How can a small protein hold on to a surface built largely of helices, where oily side chains lie among polar and charged ones? Covering the oily groups releases water, but burying a charge without a partner is costly. The target here is a globin from Fulvivirga, possibly one domain of the protein, and the binder is a 64-residue minibinder. All structures and changes in binding described here are predictions, with nothing measured.

Target: MDNTLDENLVQKVKDSYGRCLKDGNLIETFYNFFLNSSEEVAAKFADTDFEQQYKLLKHGLNLMILYANQNVVGKAGLTRIQETHNRYHMNIEPYFYDLWRESLIKAVEKHDTKFDEEVKIAWQKLVSFGSDYIIAGY

Starting binder: SKKSVFFFTLEELKEMQELNKRLAKEIKSSKDDNEKSKKNKKFLLSLLYNMISDLEDILEKMEQ

The two are predicted to dock like this:
């Protein structure tokens, strides 16, 4: 891999993520936005146990932050997601990640008391960095 | 639920859990020489312990 994220940008996301998790509702708010973003998205979750799904998403976000922090666990985790989400398995098409990223940013805005344009851009770049890695294996 | 976004199989989750635990042990025992290293260590351990706890719950349910 030839690119990395700016260390200050990653720190900004780490700080924002910590603020969002204090009340524990970030992930629930994300799914409210995400499931309402398209009928195709909602259909993918029709039989989902959301108690378990909330933990899996939080795990995925943690992997993205670890990956952005150049941590081997993050890269290994995102590689497994890349493999299971590609066109030959779950076939999670790239447009799905656009809706996913947008929904996450909206949730961060609702839960980060210090949300501003710089925080928004930092999140956008970090989650694109992670999702672009996953999409690269589509 | 059998599948979800960011789907992992039972075996993949077990592998990730073992990696998480191994890394947490290595980080916990690492030497810290400065404030930046100490802050990064605290962040990584917090994140890894949360991931370990969540995966423990998920694995318990999936193995039923």
């Amino acid at each position: 891999m030839d690119n990395t994220l700016d260390e200050n940008l990653v720190q900004k996301v780490k700080d924002s993520y910590g603020r969002c998790l204090k009340d524990g509702n970030l992930i629930e708010t994300f799914y409210n936005f995400f499931l309402n973003s398209s009928e195709e998205v909602a259909a993918k979750f029709a039989d989902t146990d959301f108690e378990q799904q909330y933990k899996l998403l939080k795990h995925g976000l943690n992997l993205m932050i670890l990956y952005a922090n150049q941590n081997v666990v993050g890269k290994a985790g995102l590689t497994r997601i890349q493999e299971t989400h590609n066109r030959y398995h779950m076939n999670i098409e790239p447009y799905f990640y656009d809706l996913w990223r947008e929904s996450l940013i909206k949730a961060v805005e609702k839960h980060d008391t210090k949300f501003d344009e710089e925080v928004k851009i930092a999140w956008q770049k970090l989650v694109s960095f992670g999702s672009d890695y996953i999409i690269a294996g589509y | 639920s059998k599948k979800s976004v960011f789907f992992f199989t039972l075996e993949e989750l077990k592998e990730m859990q073992e990696l998480n635990k191994r890394l947490a042990k290595e980080i916990k025992s690492s030497k810290d020489d400065n404030e930046k290293s100490k802050k990064n260590k605290k962040f990584l351990l917090s994140l890894l312990y949360n991931m370990i706890s969540d995966l423990e719950d998920i694995l318990e349910k999936m193995e039923q």

Each trial makes one or more swaps in the reference, the best binder so far. At first this is the starting binder, which has no reliable modelled pose.

Q: Trial 1 makes M51Y in the binder's second helix, where no contacts can yet be assigned. How does it fare?

A: The variant is inferior by the score, and the reference stays. It also lacks a reliable pose, so contacts cannot explain the result.

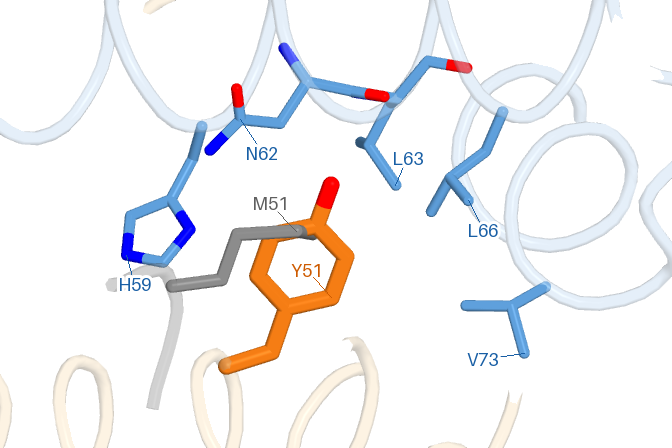
M51Y near target H59, N62, L63 and L66, with the old side chain gray, the new one orange and target residues blue. In every panel, a dashed line is a polar contact in that particular model; the description keeps to bonds found in a majority of the models.

Q: Trial 2 makes L19Q/L23V in the first helix, again with no known contacts. What happens?

A: The pair is predicted to be helpful and becomes the reference. A pose emerges in which V23 rests on target V72 and V73, while Q19 grazes those residues and A76. A smaller or less oily helix face may fit better here, though neither swap is tested alone.

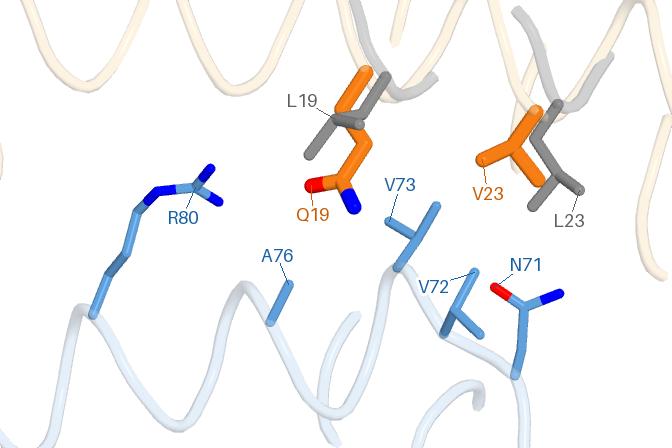
L19Q/L23V near target N71, V72, V73, A76 and R80.

Q: Trial 3 makes F43I in the second helix, where the phenylalanine lies against target K14 and I65. What is the effect?

A: Binding is predicted to weaken greatly, and the swap is dropped. The pose becomes unreliable. Isoleucine is also hydrophobic, but probably cannot replace a flat ring against the lysine's carbon chain and its oily neighbour.

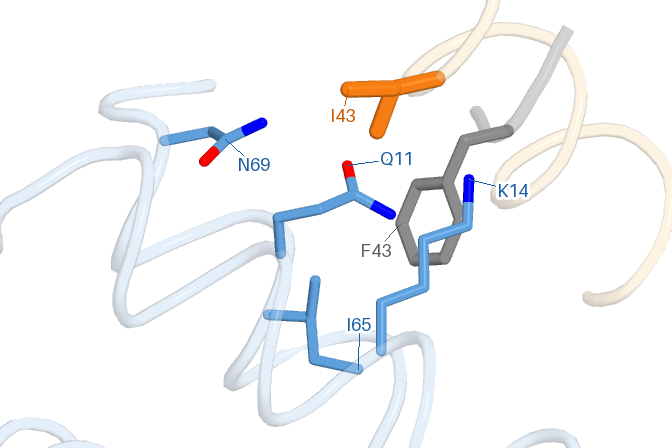
F43I near target Q11, K14, I65 and N69.

Q: Trial 4 makes L13E/Q19L/M51D. In the first helix, L13 grazes target L56 and Q19 grazes target V72, V73 and A76. M51 packs against target H59, N62, L63 and L66. How does the set compare?

A: It is far inferior by the score and is discarded. No dependable pose remains. A charged aspartate among the target's leucines is a plausible cause, but the other swaps may contribute.

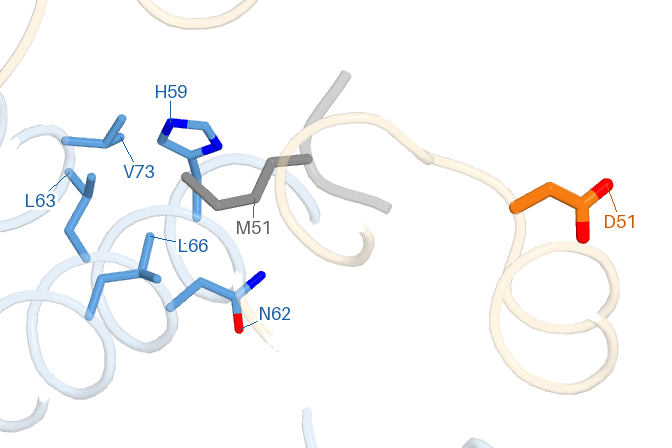
M51D near target H59, N62, L63 and L66, with the variant laid onto the earlier pose.

Q: Trial 5 makes S4G in the binder's N-terminal loop, where the serine has no lasting target contact. Does it matter?

A: It is predicted to strengthen binding, giving a new reference. G4 forms a backbone-to-backbone hydrogen bond with target K44. Binder V5 also gains target F34, binder K39 forms a salt bridge with target D15, and binder N50 hydrogen-bonds to target K58. Glycine's flexibility probably lets the loop settle closer.

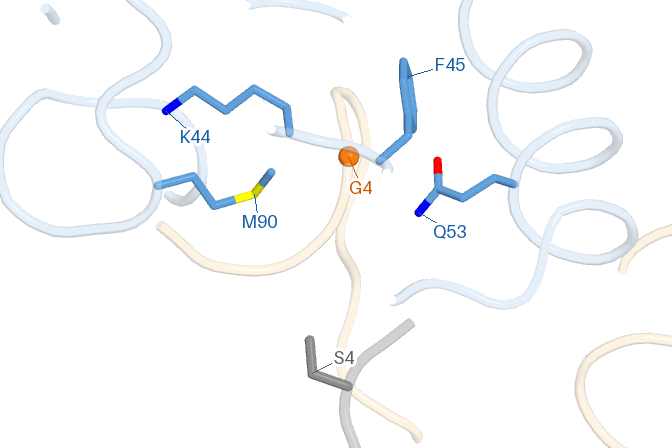
S4G near target K44, F45, Q53 and M90, with the old binder laid onto the new pose.

Q: Trial 6 makes D54W in the second helix. The aspartate touches target K55 and forms a salt bridge with target K58. What follows?

A: The swap is predicted to be harmful and is not kept. W54 spreads over target K55, K58, H59 and N62, but the salt bridge goes, as do the new links from binder K39 and N50. This lysine-rich patch seems to prefer an opposite charge to extra bulk.

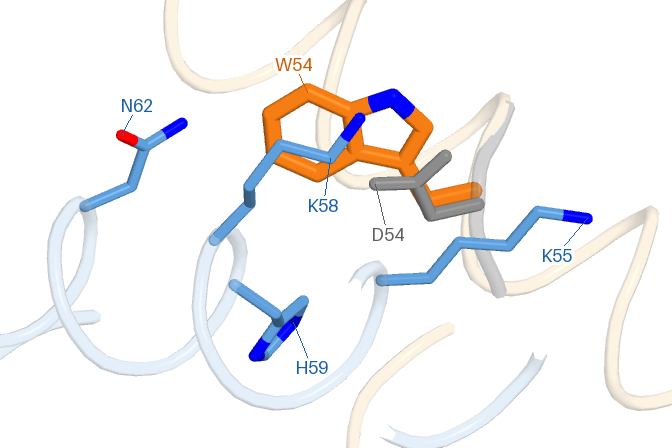
D54W near target K55, K58, H59 and N62.

Q: Trial 7 makes F7A/Q19F/K39I. Loop residue F7 touches target M90 and makes a backbone hydrogen bond to target T84. Q19 rests on target V73, and K39, in the second helix, pairs with target D15. What is the result?

A: By the score the variant is inferior, so the reference stands. A7 still touches target M90 and F19 covers target V72, V73 and A76, but I39 has no stable partner. Binder G4 loses target K44, and binder V5 loses target F34. These losses may outweigh the added packing, though no single swap can be blamed.

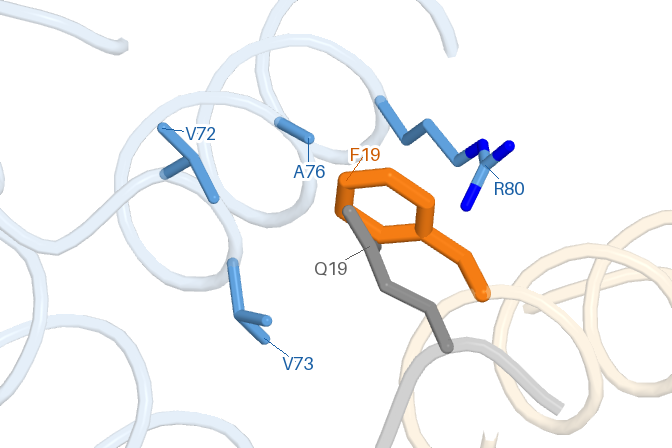
Q19F near target V72, V73, A76 and R80.

Q: Trial 8 makes L55Y in the second helix, where the leucine sits against target H59. How does it do?

A: The model predicts much weaker binding, and leucine stays. The variant has no trustworthy pose, perhaps because the longer, rigid tyrosine finds no room.

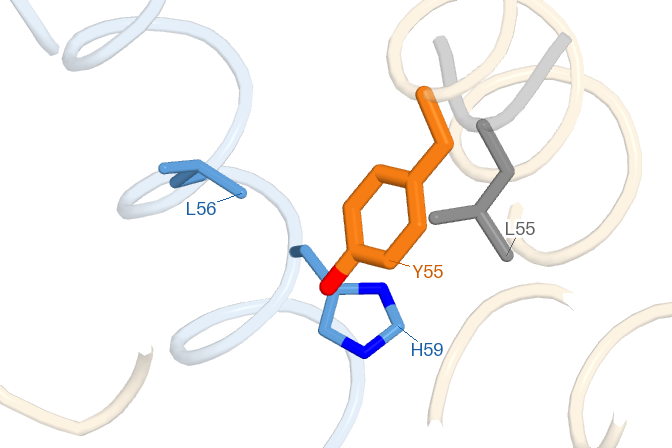
L55Y near target L56 and H59.

Q: Trial 9 makes S1L/F6H/M16W. In the loop, S1 has no regular partner, while F6 packs among target L57, G60, I81 and W100 and its backbone hydrogen-bonds to target H85. M16, in the first helix, touches target H59 and R80. What happens?

A: The set is predicted to be very harmful and is dropped. L1 finds no partner and W16 adds target L63 and I81, but H6 only brushes target M90. Binder G4, V5 and K39 also lose contacts. Vacating the oily pocket around position 6 is the likeliest cause, although this trial does not isolate it.

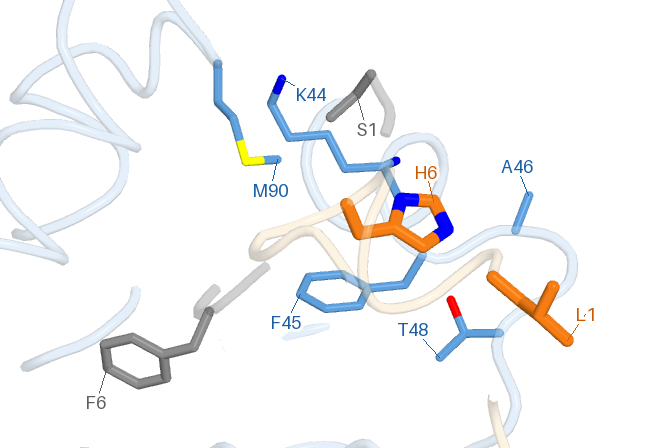
F6H and S1L near target K44, F45, A46, T48 and M90, with the old binder laid onto the new pose.

Q: Trial 10 makes F7Y, at the loop residue that touches target M90 and hydrogen-bonds through its backbone to target T84. What changes?

A: The swap is predicted to be harmless but no real gain, so the reference stays. Y7 keeps target M90 without the T84 bond, while the backbone of binder V5 gains a bond to target Q53. The two rings appear to serve about equally.

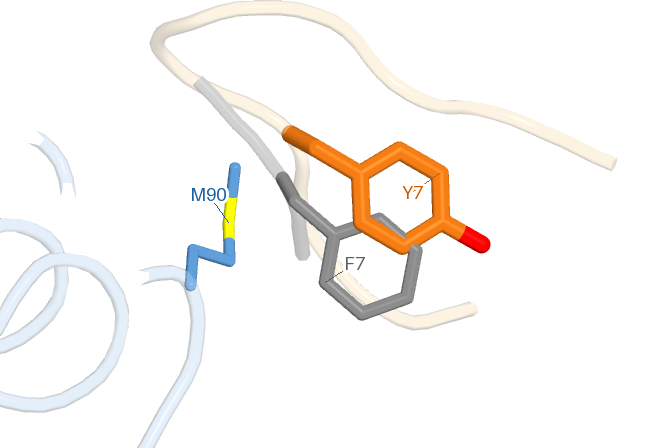
F7Y beside target M90.

Q: Trial 11 makes F6G, at the loop residue lying among target L57, G60, I81 and W100. What is the outcome?

A: Binding is predicted to weaken, and F6 is retained. The pose shifts, G6 only skims target Q53 and L56, and binder G4, V5 and K39 lose their earlier links to target K44, F34 and D15. This single swap supports the idea that the ring anchors the loop.

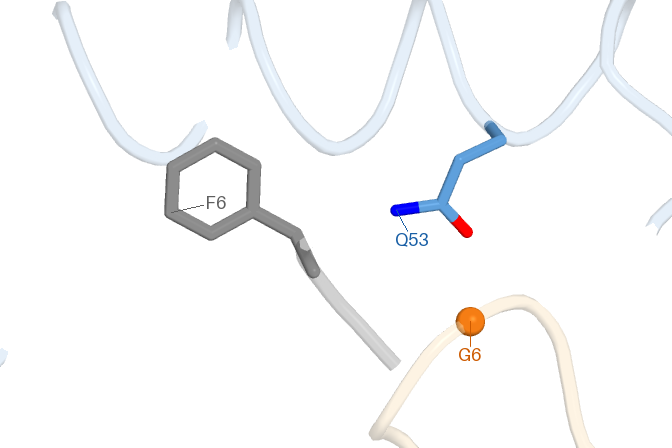
F6G near target Q53, with the old binder laid onto the new pose.

Q: Trial 12 makes K61M near the end of the second helix, where the lysine forms salt bridges with target D49 and E51. How does it compare?

A: It is far inferior by the score and is set aside. M61 touches target E51 and Q52 but cannot pair with acids, and distant contacts from binder G4, V5 and K39 disappear. The positive charge probably helps position the whole binder.

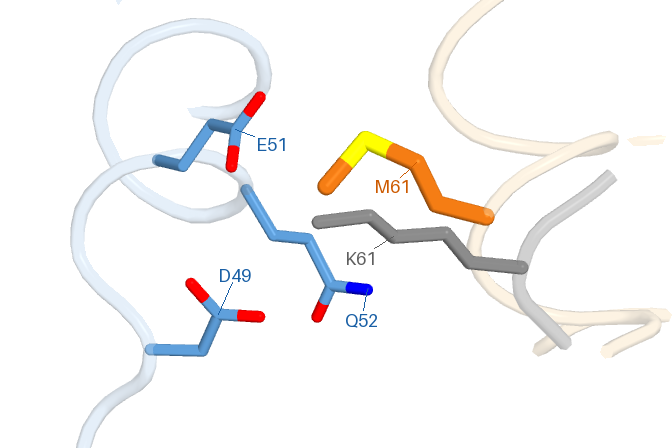
K61M near target D49, E51 and Q52.

Q: Trial 13 makes K36M toward the other end of that helix, where the lysine forms a salt bridge with target E7. What is the effect?

A: Predicted binding is essentially unchanged, as is the reference. M36 makes no lasting contact. This bridge may be exposed to water and so worth little.

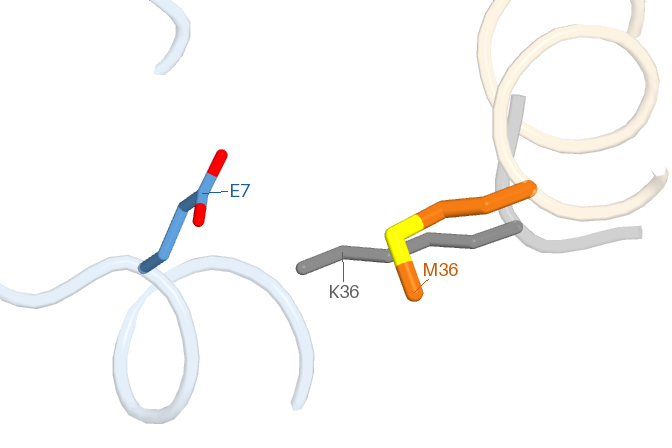
K36M beside target E7.

Q: Trial 14 makes S1A/F7D/I27D. S1 has no regular partner, F7 contacts target M90 and T84, and I27, in the first helix, grazes target N71. How does the set fare?

A: It is predicted to weaken binding sharply and is discarded. No reliable pose survives. Aspartate may sit badly beside the target's methionine, or disturb the binder's own packing at position 27, but the effects cannot be separated.

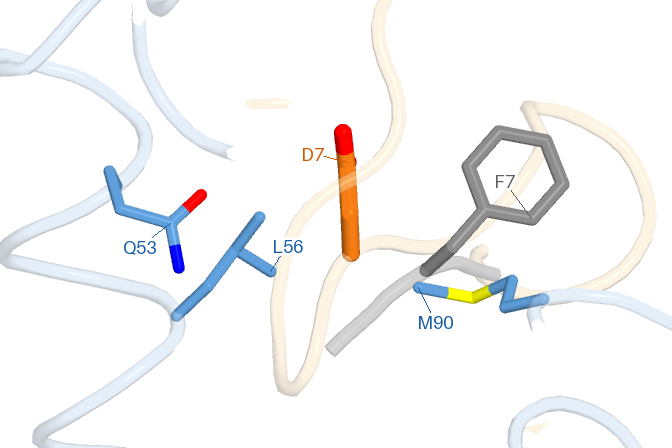
F7D near target Q53, L56 and M90.

Q: Trial 15 makes V5M in the loop. The valine touches target F34 and F45, with a backbone hydrogen bond to target H85. What results?

A: The variant is superior by the score and becomes the reference. M5 keeps both phenylalanines and reaches target I92, Y97 and W100. Its long, flexible side chain probably fills this aromatic pocket better, offsetting the loss of binder L47's contact with target I65 and binder M51's with target H59.

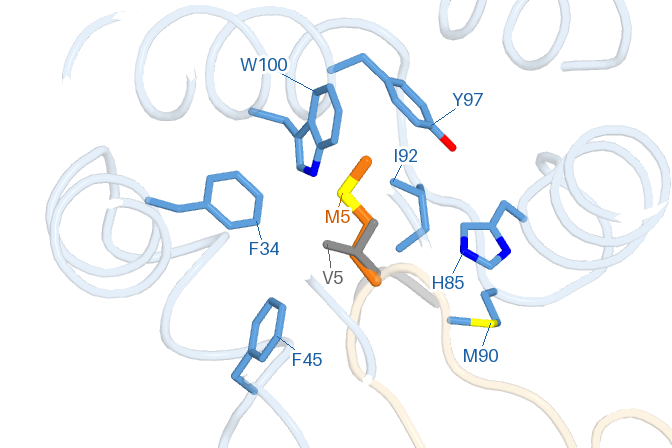
V5M near target F34, F45, H85, I92, Y97 and W100.

Q: Trial 16 makes K3Q/L47Q. Loop residue K3 brushes target K44 and A46, while L47, in the second helix, packs against target N62 and L66. What happens?

A: The pair is predicted to be strongly harmful and is not kept. The pose becomes uncertain. A polar amide replacing leucine against target L66 is the more likely culprit, though K3Q may share the blame.

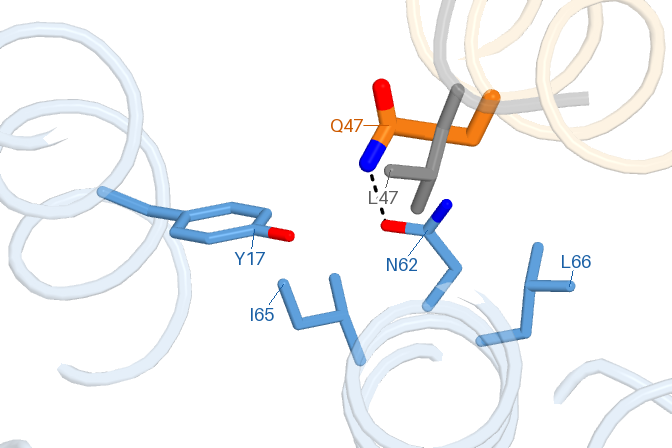
L47Q near target Y17, N62, I65 and L66.

Q: Trial 17 makes F7W/M16N/I58L. F7 touches target M90, M16 touches target H59 and R80, and I58, in the second helix, touches target Q52 and K55. How does it do?

A: Together the swaps are predicted to strengthen binding, and they are kept. W7 spans target L56 and M90, N16 hydrogen-bonds to target H59, and L58 rests on target K55 and L56. The loop adjusts too: binder M5 trades target F45 for a backbone bond to target Y31, while binder F6 gains target M64 and moves its backbone bond from target H85 to Q53. Better cover of target L56 and the new hydrogen bonds may all help, but the credit belongs to the set.

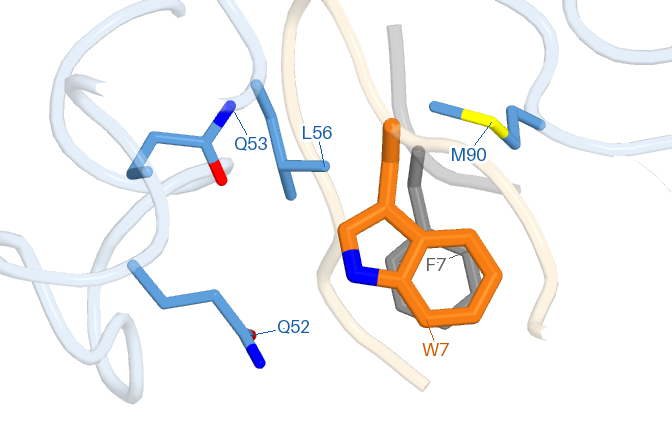
F7W near target Q52, Q53, L56 and M90.

The best design overall carries S4G/V5M/F7W/M16N/L19Q/L23V/I58L. It is far superior to the start by the score, and its interface is predicted with confidence.

Final binder: SKKGMFWFTLEELKENQEQNKRVAKEIKSSKDDNEKSKKNKKFLLSLLYNMISDLEDLLEKMEQ

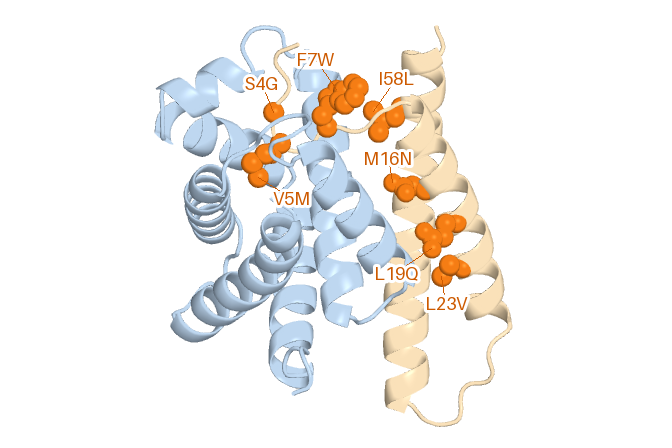
The final complex, with the target pale blue, the binder pale orange and side chains that differ from the start as orange spheres.

Against this target, the predictions favor a flexible loop that delivers hydrophobic side chains into pockets. Binder position 4 suits glycine. Position 5 suits a long methionine reaching target F34, I92, Y97 and W100, and position 6 a phenyl ring among target L57, M64, I81 and W100. Position 7 accommodates aromatic rings beside target M90, while the untested F8 covers target L56, H59, L63 and I81.

Along the second helix, the predictions favor a ring at 43 against target K14 and I65, leucine at 55 against target H59, and probably oily side chains at 47 and 51 against target L66. They also favor an acid at 54 facing target K58 and a positive charge at 61 facing target E51, whereas the charge at 36 appears dispensable. On the first helix, the best design uses N16 to hydrogen-bond to target H59, with Q19 and V23 over target V73.

The changes predicted to be worth avoiding are removing the ring at 6 or 43, putting bulky aromatics at 54 or 55, and neutralizing 61. Polar or charged groups on the oily face at 47 and 51 also look unfavorable, though that evidence comes only from combined swaps.